How do you grip a surface where greasy side chains sit among polar loops? The nonpolar groups gain from being buried, but every polar group covered along with them gives up water and needs a new partner. That is the problem at this site on Culp1, a carboxylesterase from Mycobacterium tuberculosis.

Here is the target: DPCSDIAVVFARGTHQASGLGDVGEAFVDSLTSQVGGRSIGVYAVNYPASDDYRASASNGSDDASAHIQRTVASCPNTRIVLGGYSQGATVIDLSTSAMPPAVADHVAAVALFGEPSSGFSSMLWGGGSLPTIGPLYSSKTINLCAPDDPICTGGGNIMAHVSYVQSGMTSQAATFAANRLDHAG

And here is our starting nanobody: EVQLVESGGGLVQPGGSLTLSCAASGFTIGPYIMAWYRQAPGKKRELVAFILIGGKAAYMDSVKGRFTISRDNAKNSVYLQMNSLRAEDTAVYYCAAVTTTGADDSWGQGTLVTVSS

Predicted complex (target, then binder):
């Protein structure tokens, strides 16, 4: 079978090496342990993850959207889980805002870690408002912001932005996603 | 041994300028987000500014437009240019690197900036 039971699409953070990044890897590992033998396909969003934030995140949104839509078309029974860390959370915000409404029915859960939303993040992004999750996805999104993470709270603890694995937030998000996969159909 | 050593502090009049330096040893700063913090007497240590690997920077509101953080990876150093200094900028200033080893536990001595007429 070319279709998995669950497909995870995950966008890594700024300057992480190509792939899922540590947050994405920990999230997928935890989710896999919680889904009772259901098969999981994993897609790492292919994008620059560079300091040219708006262009890089836009490229990420295009890649994620294309992959998600191909999955829906080829594998209509596959349950999709989206995730993103730091800039990668913005990739998911943009993607969920851009895709046709019918795609949302195939997404069971969204997990965001350290989503750029603070004044610090606005400055890094060149000013102006920052993307938020597409409205059809709000009720199925867990949005985790570590205490004092300046990227998402404006707080003063830059180390919090790299704490999502050690704090157990990737496991918390995986539990949320697993529960939605079990109960939301 | 991993160290971050701050220097360049001193006594300056309101409206004046100072440049703080942070020299790193025992590791290279290139792969890390670097930050300046400050702590005034009786107050919590607060994030002043940070600079990403690629050079983009963010600042607390009260220093935006007056302070500039920069990095020189070849010299393994980070700087804070402080202009238009005010009395409320008086504090000990600390440099930090974002590492997996929990850099919060390894604060150095810092460098004292006193803004007084």
């Amino acid at each position: 079978d070319p279709c998995s039971d669950i497909a995870v699409v995950f966008a890594r953070g700024t300057h992480q090496a190509s792939g899922l990044g540590d947050v994405g890897e920990a999230f997928v590992d935890s989710l896999t342990s919680q889904v009772g033998g259901r098969s999981i396909g994993v897609y790492a969003v292919n994008y620059p993850a560079s300091d040219d934030y708006r262009a890089s995140a836009s490229n990420g949104s295009d890649d994620a959207s294309a992959h998600i839509q191909r999955t829906v078309a080829s594998c209509p029974n596959t349950r999709i889980v989206l995730g993103g860390y730091s800039q990668g959370a913005t990739v998911i915000d943009l993607s969920t805002s851009a895709m046709p409404p019918a795609v949302a029915d195939h997404v069971a859960a969204v997990a965001l870690f350290g989503e750029p939303s603070s004044g610090f993040s606005s400055m890094l992004w060149g000013g102006g408002s920052l993307p938020t999750i597409g409205p059809l996805y709000s009720s199925k999104t867990i949005n985790l912001c570590a205490p004092d993470d300046p990227i998402c709270t404006g707080g003063g603890n830059i180390m919090a932005h790299v704490s999502y694995v050690q704090s157990g937030m990737t496991s918390q998000a995986a539990t949320f996603a697993a529960n939605r996969l079990d109960h939301a159909g | 041994e991993v160290q971050l050593v701050e220097s360049g502090g001193g006594l300056v009049q309101p409206g004046g300028s100072l440049t703080l330096s942070c020299a790193a040893s025992g590791f290279t700063i290139g792969p890390y987000i670097m930050a300046w913090y400050r702590q005034a007497p009786g107050k919590k240590r607060e994030l002043v500014a940070f600079i990403l690997i690629g050079g983009k920077a963010a600042y607390m509101d009260s220093v935006k437009g007056r302070f500039t953080i920069s990095r020189d990876n070849a010299k393994n150093s980070v700087y804070l240019q402080m202009n238009s200094l005010r009395a409320e900028d008086t504090a000990v200033y600390y440099c930090a690197a974002v590492t997996t080893t929990g850099a919060d536990d390894s604060w150095g001595q810092g460098t004292l900036v006193t803004v007084s007429s």

Every structure and every change in binding I describe is computed, not measured. Numbering runs sequentially along each chain, with no antibody scheme. Swaps are always in the binder, and each trial starts from the best design so far, the template.

Our first trial builds Lys56Gly, Ala57Thr, Thr100Asn and Asp105Ser into the starting design, giving a weaker predicted binder. In CDR2, Lys56 hydrogen-bonds to the backbone of target Asp51 and lies against target Tyr53; glycine does neither. The other swaps add only glancing contacts, and we cannot yet apportion blame.

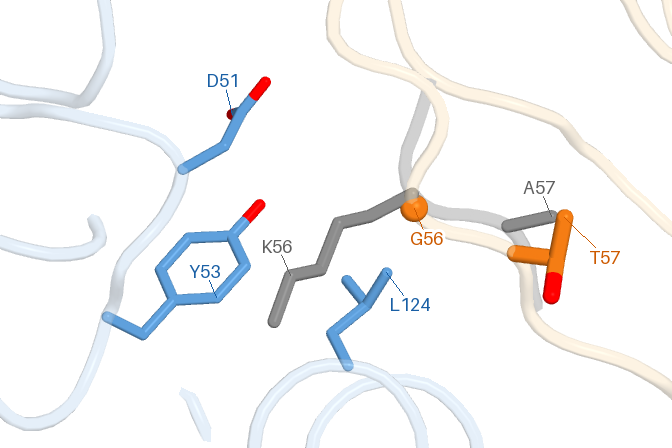
Lys56Gly and Ala57Thr near target Asp51, Tyr53 and Leu124, with old side chains gray, new ones orange and target residues blue. Throughout, dashed lines are the polar contacts of just the one model drawn; the description keeps to bonds found in a majority of the models.

Trial two takes just Lys56Gly and Asp105Ser, and in a word, the prediction is neutral. The lysine's contacts go again, while Ser105 in CDR3 meets target Met159. So the earlier loss probably involves Ala57Thr or Thr100Asn in that combination. The template stays.

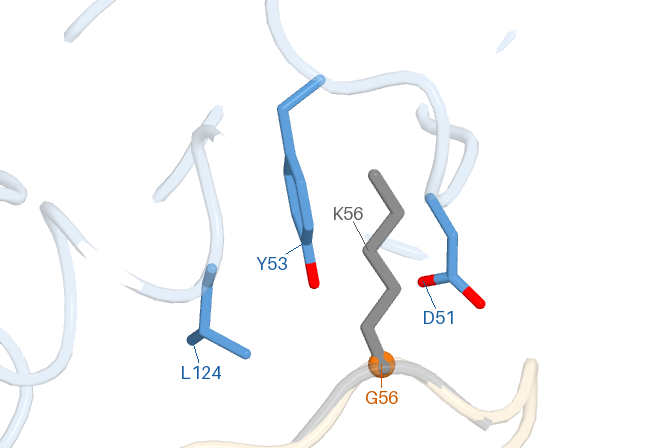
Lys56Gly beside target Asp51, Tyr53 and Leu124.

Under Ala57Thr, Val98Ala, Gly102Phe and Asp105Ser, predicted affinity moves upward. Val98 in CDR3 touches target Ile158, Met159 and Val162, whereas alanine keeps only Ile158. Phe102 and Ser105 find no steady partner, but the CDR2 backbone gains hydrogen bonds to target His15 and Asp51. Perhaps the binder seats differently, though no single swap can claim that. All four enter the template.

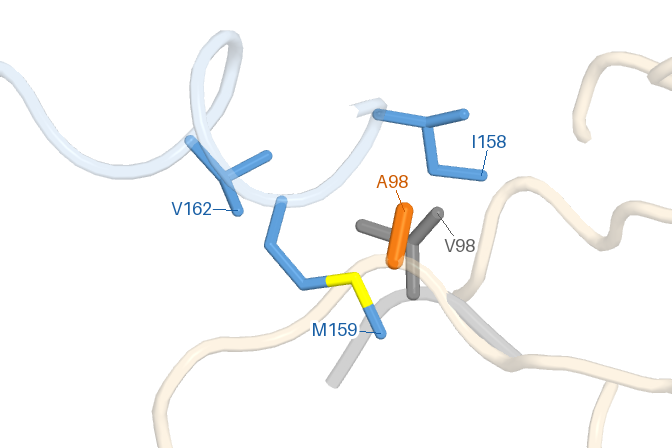
Val98Ala facing target Ile158, Met159 and Val162.

In the Leu52Phe, Thr100Asn variant, the modelled hold is slightly weaker. At CDR2 position 52, the ring trades target Asp51 and Tyr53 for Thr14 and Ile151, and the binder's neighboring Phe50 loses target Leu124. Asn100 keeps a hydrogen bond to target Gln166 and adds one to the backbone of Val162, yet that is not enough to keep the pair.

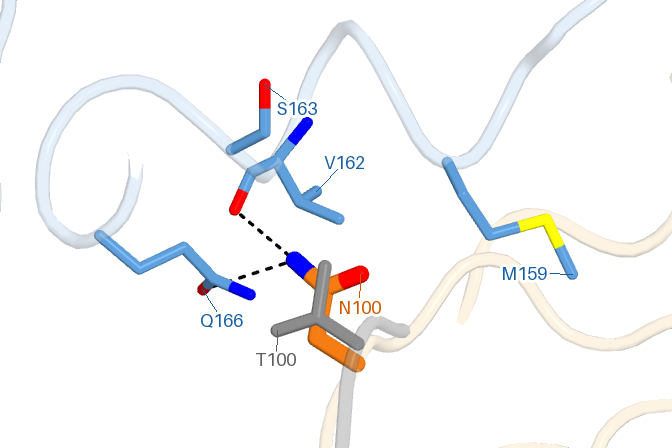
Thr100Asn among target Met159, Val162, Ser163 and Gln166.

Trial five builds in Ala58Leu and Ala96Phe, and this is predicted to be a far weaker binder. Ala58 in CDR2 nestles against target Phe120, Met123 and Leu124, while Ala96 in CDR3 grazes target Met159. Crowding is plausible, but the variant has no reliable placement to inspect.

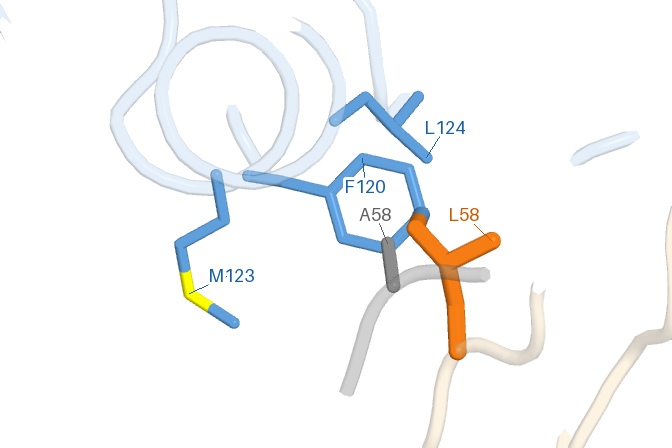
Ala58Leu with target Phe120, Met123 and Leu124.

If I had to sum up the prediction for Ile53Ser with Thr99Trp, it would be neutral. Serine preserves isoleucine's contact with target His15 and adds a hydrogen bond, but binder Gly54 loses its own bond to that histidine. Tryptophan, for all its size, only brushes target Met159 and Val162, as threonine does. Neither is kept.

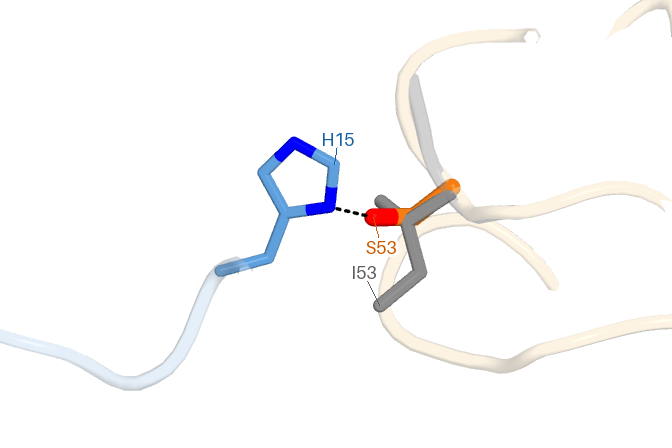
Ile53Ser beside target His15.

Under Ala98Val and Phe102Gly, two reversions, computed affinity moves downward. Valine regains target Met159, but the binder's framework Tyr37 loses its packing and hydrogen bond with target Ile158. At least one of Ala98 and Phe102 therefore seems to matter, possibly by letting other residues settle.

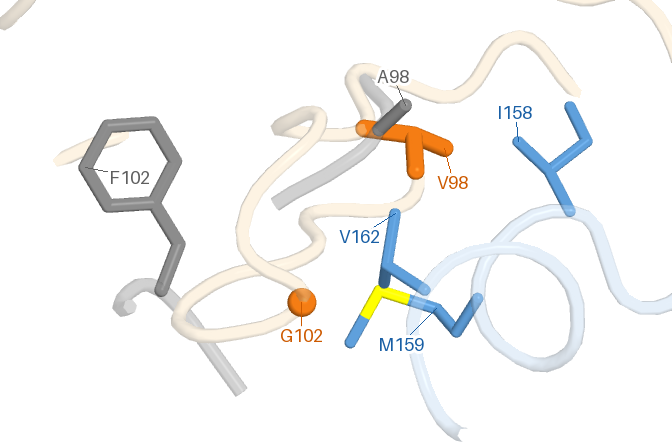
Ala98Val and Phe102Gly near target Ile158, Met159 and Val162, with the old binder overlaid on the new pose.

With Leu52Phe and Thr100Ser, the expected hold is weaker. The ring again gives up target Asp51 and Tyr53. Thr100 rests on target Ser163 and hydrogen-bonds to Gln166, while serine only skims the latter. Threonine's methyl group may help position its hydroxyl in this template.

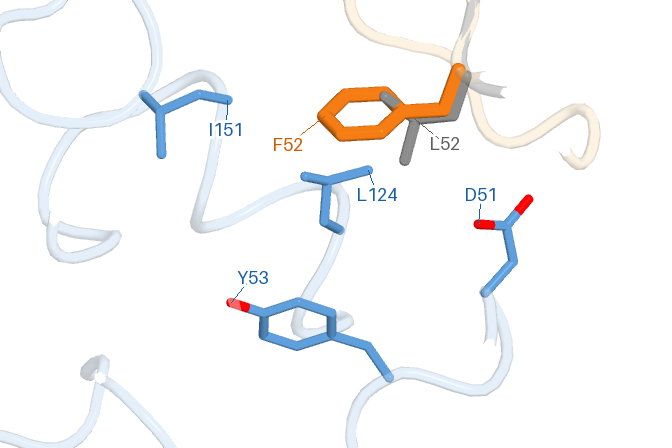
Leu52Phe among target Asp51, Tyr53, Leu124 and Ile151.

The Ile53Thr, Ala96Ile variant, built from the same template, is predicted to bind neither more nor less strongly. Threonine hydrogen-bonds to target His15 as binder Gly54 lets go of it, and Ile96 takes up target Met159 as binder Trp107 loses it. These look like exchanges with no net gain, and the template stands.

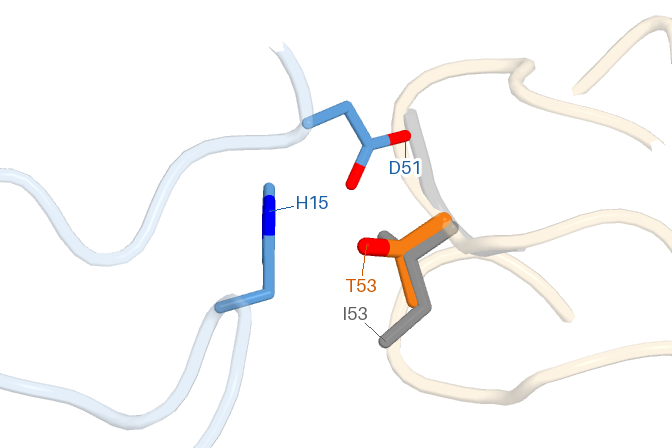
Ile53Thr with target His15 and Asp51.

For Lys56Ile with Tyr59Val, my summary of the prediction is much worse. Here Lys56 hydrogen-bonds to the target backbone at Asp51 and Leu124. Isoleucine merely touches them, and binder Gly54 and Gly55 lose backbone hydrogen bonds too. Position 59 stays marginal either way, so I suspect the branched isoleucine distorts the turn, though it is not tested alone.

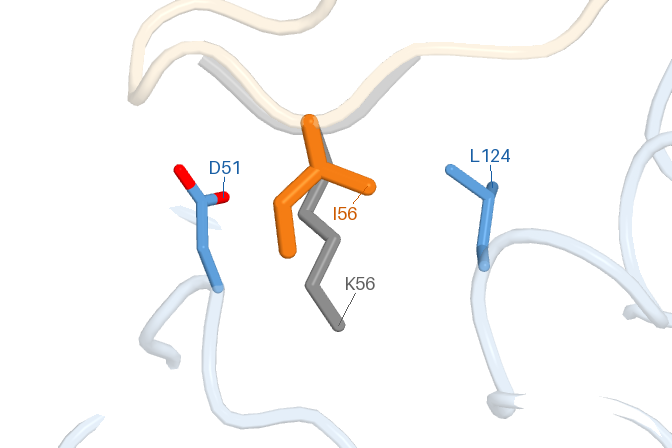
Lys56Ile next to target Asp51 and Leu124.

Under Ile33Leu, Leu52Arg, Gly55Arg and Ala58Met, predicted affinity falls steeply. In the template, Ile33 contacts target Ile158, Leu52 and Ala58 share target Leu124, and the Gly55 backbone bonds to target Asp51. Added bulk and charge could disrupt this close fit, but no trustworthy complex emerges to show how.

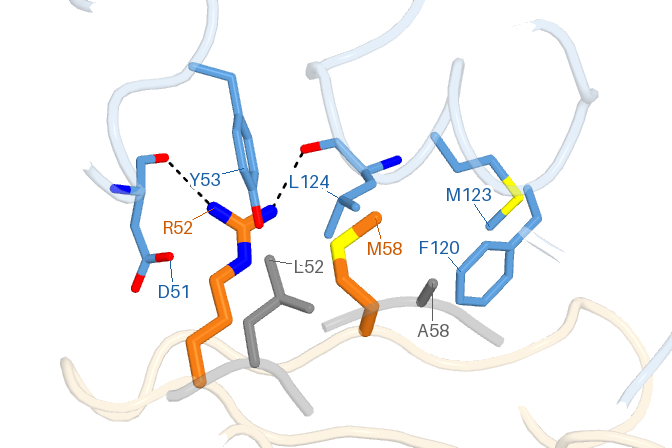
Leu52Arg and Ala58Met with target Asp51, Tyr53, Phe120, Met123 and Leu124.

In the Leu52Phe, Lys56Gly variant, the modelled hold is slightly stronger. Phe52 lies against target Thr14 and Leu124, while glycine surrenders the lysine's hydrogen bonds. Neither swap has been part of a gain before. Removing the lysine may make room for the ring, although the contacts do not establish that. Both join the template.

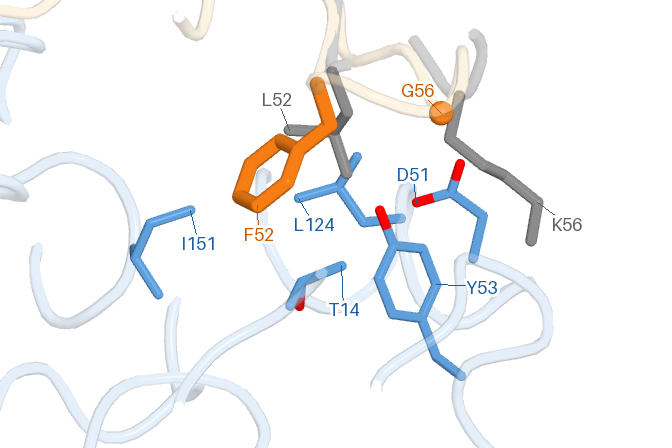
Leu52Phe and Lys56Gly among target Thr14, Asp51, Tyr53, Leu124 and Ile151.

Build Ile29Ser and Gly30Ile into that design, and you get a slightly stronger predicted binder. Neither CDR1 position makes steady contact, before or after. Nearby, however, Tyr32 gains a hydrogen bond to the backbone of target Thr14, Ile33 reaches target His161, and Ala35 meets target Ile158. I infer a reshaped loop, and we carry both swaps forward.

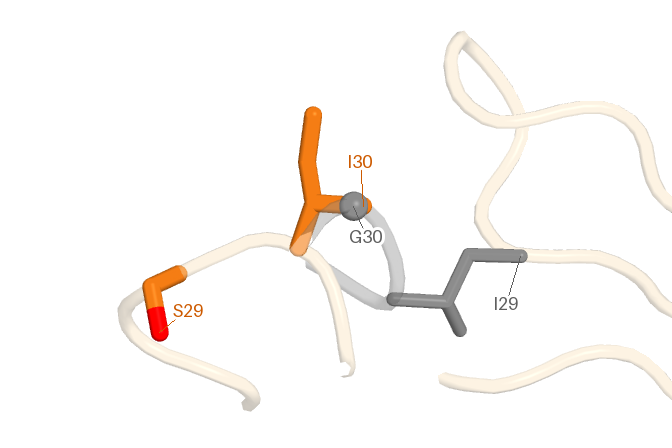
Ile29Ser and Gly30Ile, with the old binder overlaid on the new pose and no target residue near enough to draw.

For Gly56Ala, Thr57Ala, Ala58Gly and Thr100Ser, the computed verdict is far worse. Ala58 loses the methyl group that sits against target Phe120 and Met123, while the other three positions have only faint contacts to lose. The CDR2 turn could also change shape; without a dependable structure, both ideas remain guesses.

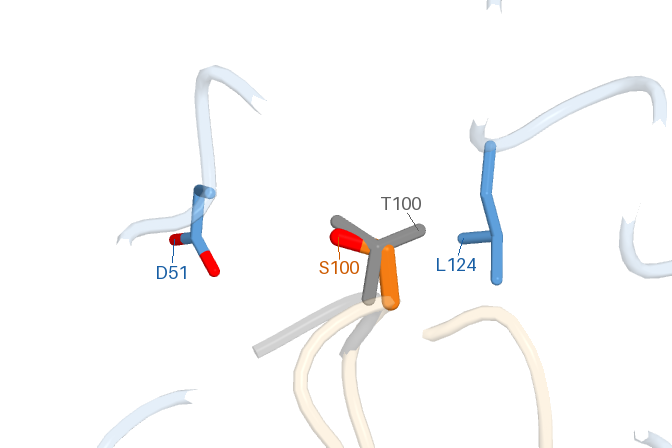
Thr100Ser, with target Asp51 and Leu124 drawn and the old binder overlaid on the new pose.

Under Ile53Val, Gly56Arg, Thr57Ala and Phe102Gly, expected affinity drops. Valine retains target His15, and arginine adds contacts with target Asp51, Tyr53 and Leu124. But Phe102 by now covers target Met159, Ser163 and Gln166, where glycine offers just a backbone hydrogen bond to Gln166. Losing the ring may outweigh the gains.

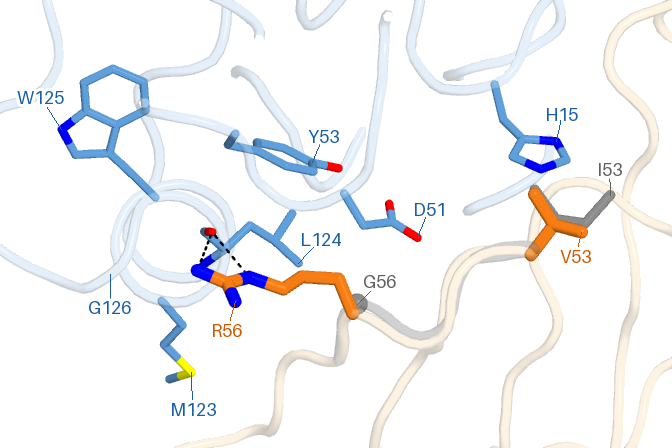
Gly56Arg and Ile53Val near target His15, Asp51, Tyr53 and Leu124.

With Tyr32His and Ile53Tyr, the predicted hold is weaker. Tyr32 bonds to the backbone of target Thr14 and presses against Thr14 and Val162; the shorter histidine only grazes target Gln16 and Val162. The binder's new Tyr53 still contacts target His15, so lost reach at position 32 is my likelier explanation.

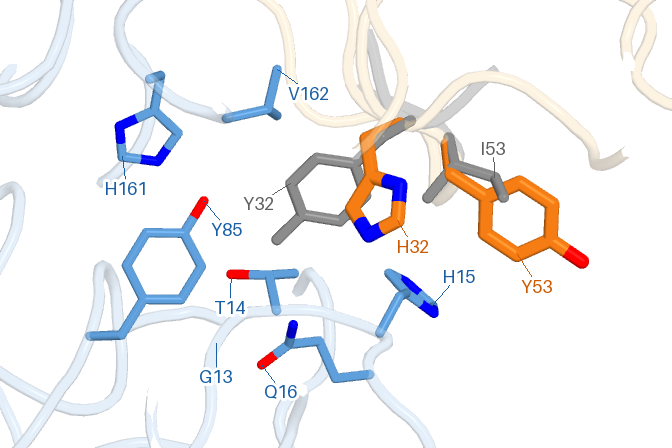
Tyr32His and Ile53Tyr near target Thr14, His15, Gln16 and Val162.

The Tyr32Thr, Ala35Met, Gly56Tyr, Ala97Ile variant comes from the same template and is predicted to bind far more weakly. It removes the tyrosine that reaches target Thr14 and enlarges three small residues, including Ala35 against target Ile158. Overfilling seems plausible, but no credible pose lets us separate the causes.

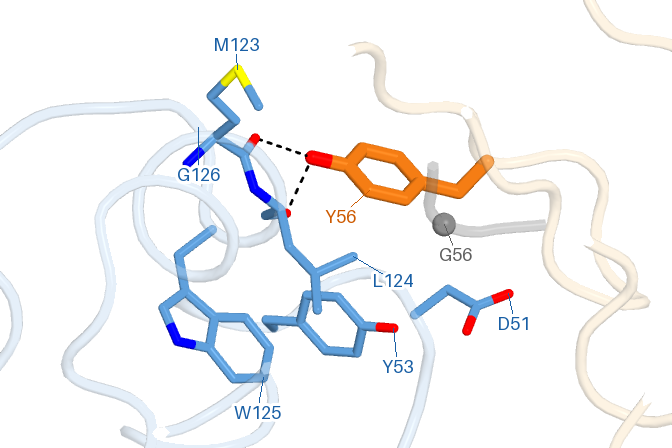
Gly56Tyr near target Asp51, Tyr53, Met123 and Leu124.

The best design overall is thus the template from trial thirteen, predicted to bind far better than the start. It carries Ile29Ser, Gly30Ile, Leu52Phe, Lys56Gly, Ala57Thr, Val98Ala, Gly102Phe and Asp105Ser.

Here is its sequence: EVQLVESGGGLVQPGGSLTLSCAASGFTSIPYIMAWYRQAPGKKRELVAFIFIGGGTAYMDSVKGRFTISRDNAKNSVYLQMNSLRAEDTAVYYCAAATTTFADSSWGQGTLVTVSS

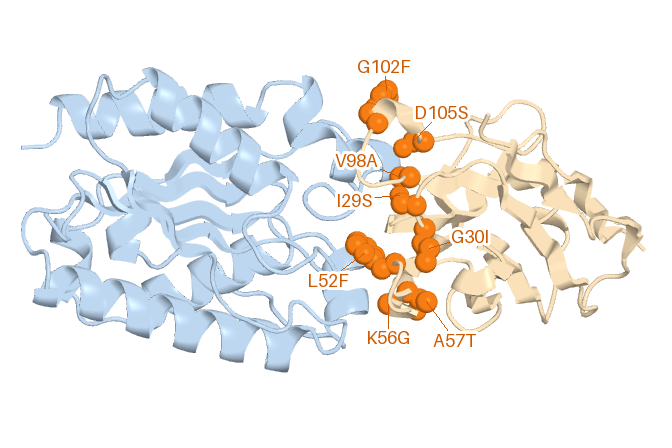
The whole final complex, with the target pale blue, the binder pale orange and side chains that differ from the start as orange spheres.

So what does this target want? The predictions favor a nonpolar center, with binder Leu47, Phe50 and Phe52 spread over target Phe120, Leu124, Pro150 and Ile151, and binder Ile33, Ala98, Phe102 and Trp107 around target Ile158 and Met159. They favor tyrosines at binder positions 32 and 37, long enough to hydrogen-bond to the target backbone. Binder position 53, facing target His15, appears to accept isoleucine or a small hydroxyl side chain.

They also favor small residues between the large ones: alanine at binder positions 35, 58 and 98, and a glycine-rich CDR2 turn alongside Phe52. Since the swaps come in groups, the cautions are inferences: avoid shortening Tyr32, stripping the ring from Phe102, resizing Ala58, or forcing bulk and charge into the close-fitting center.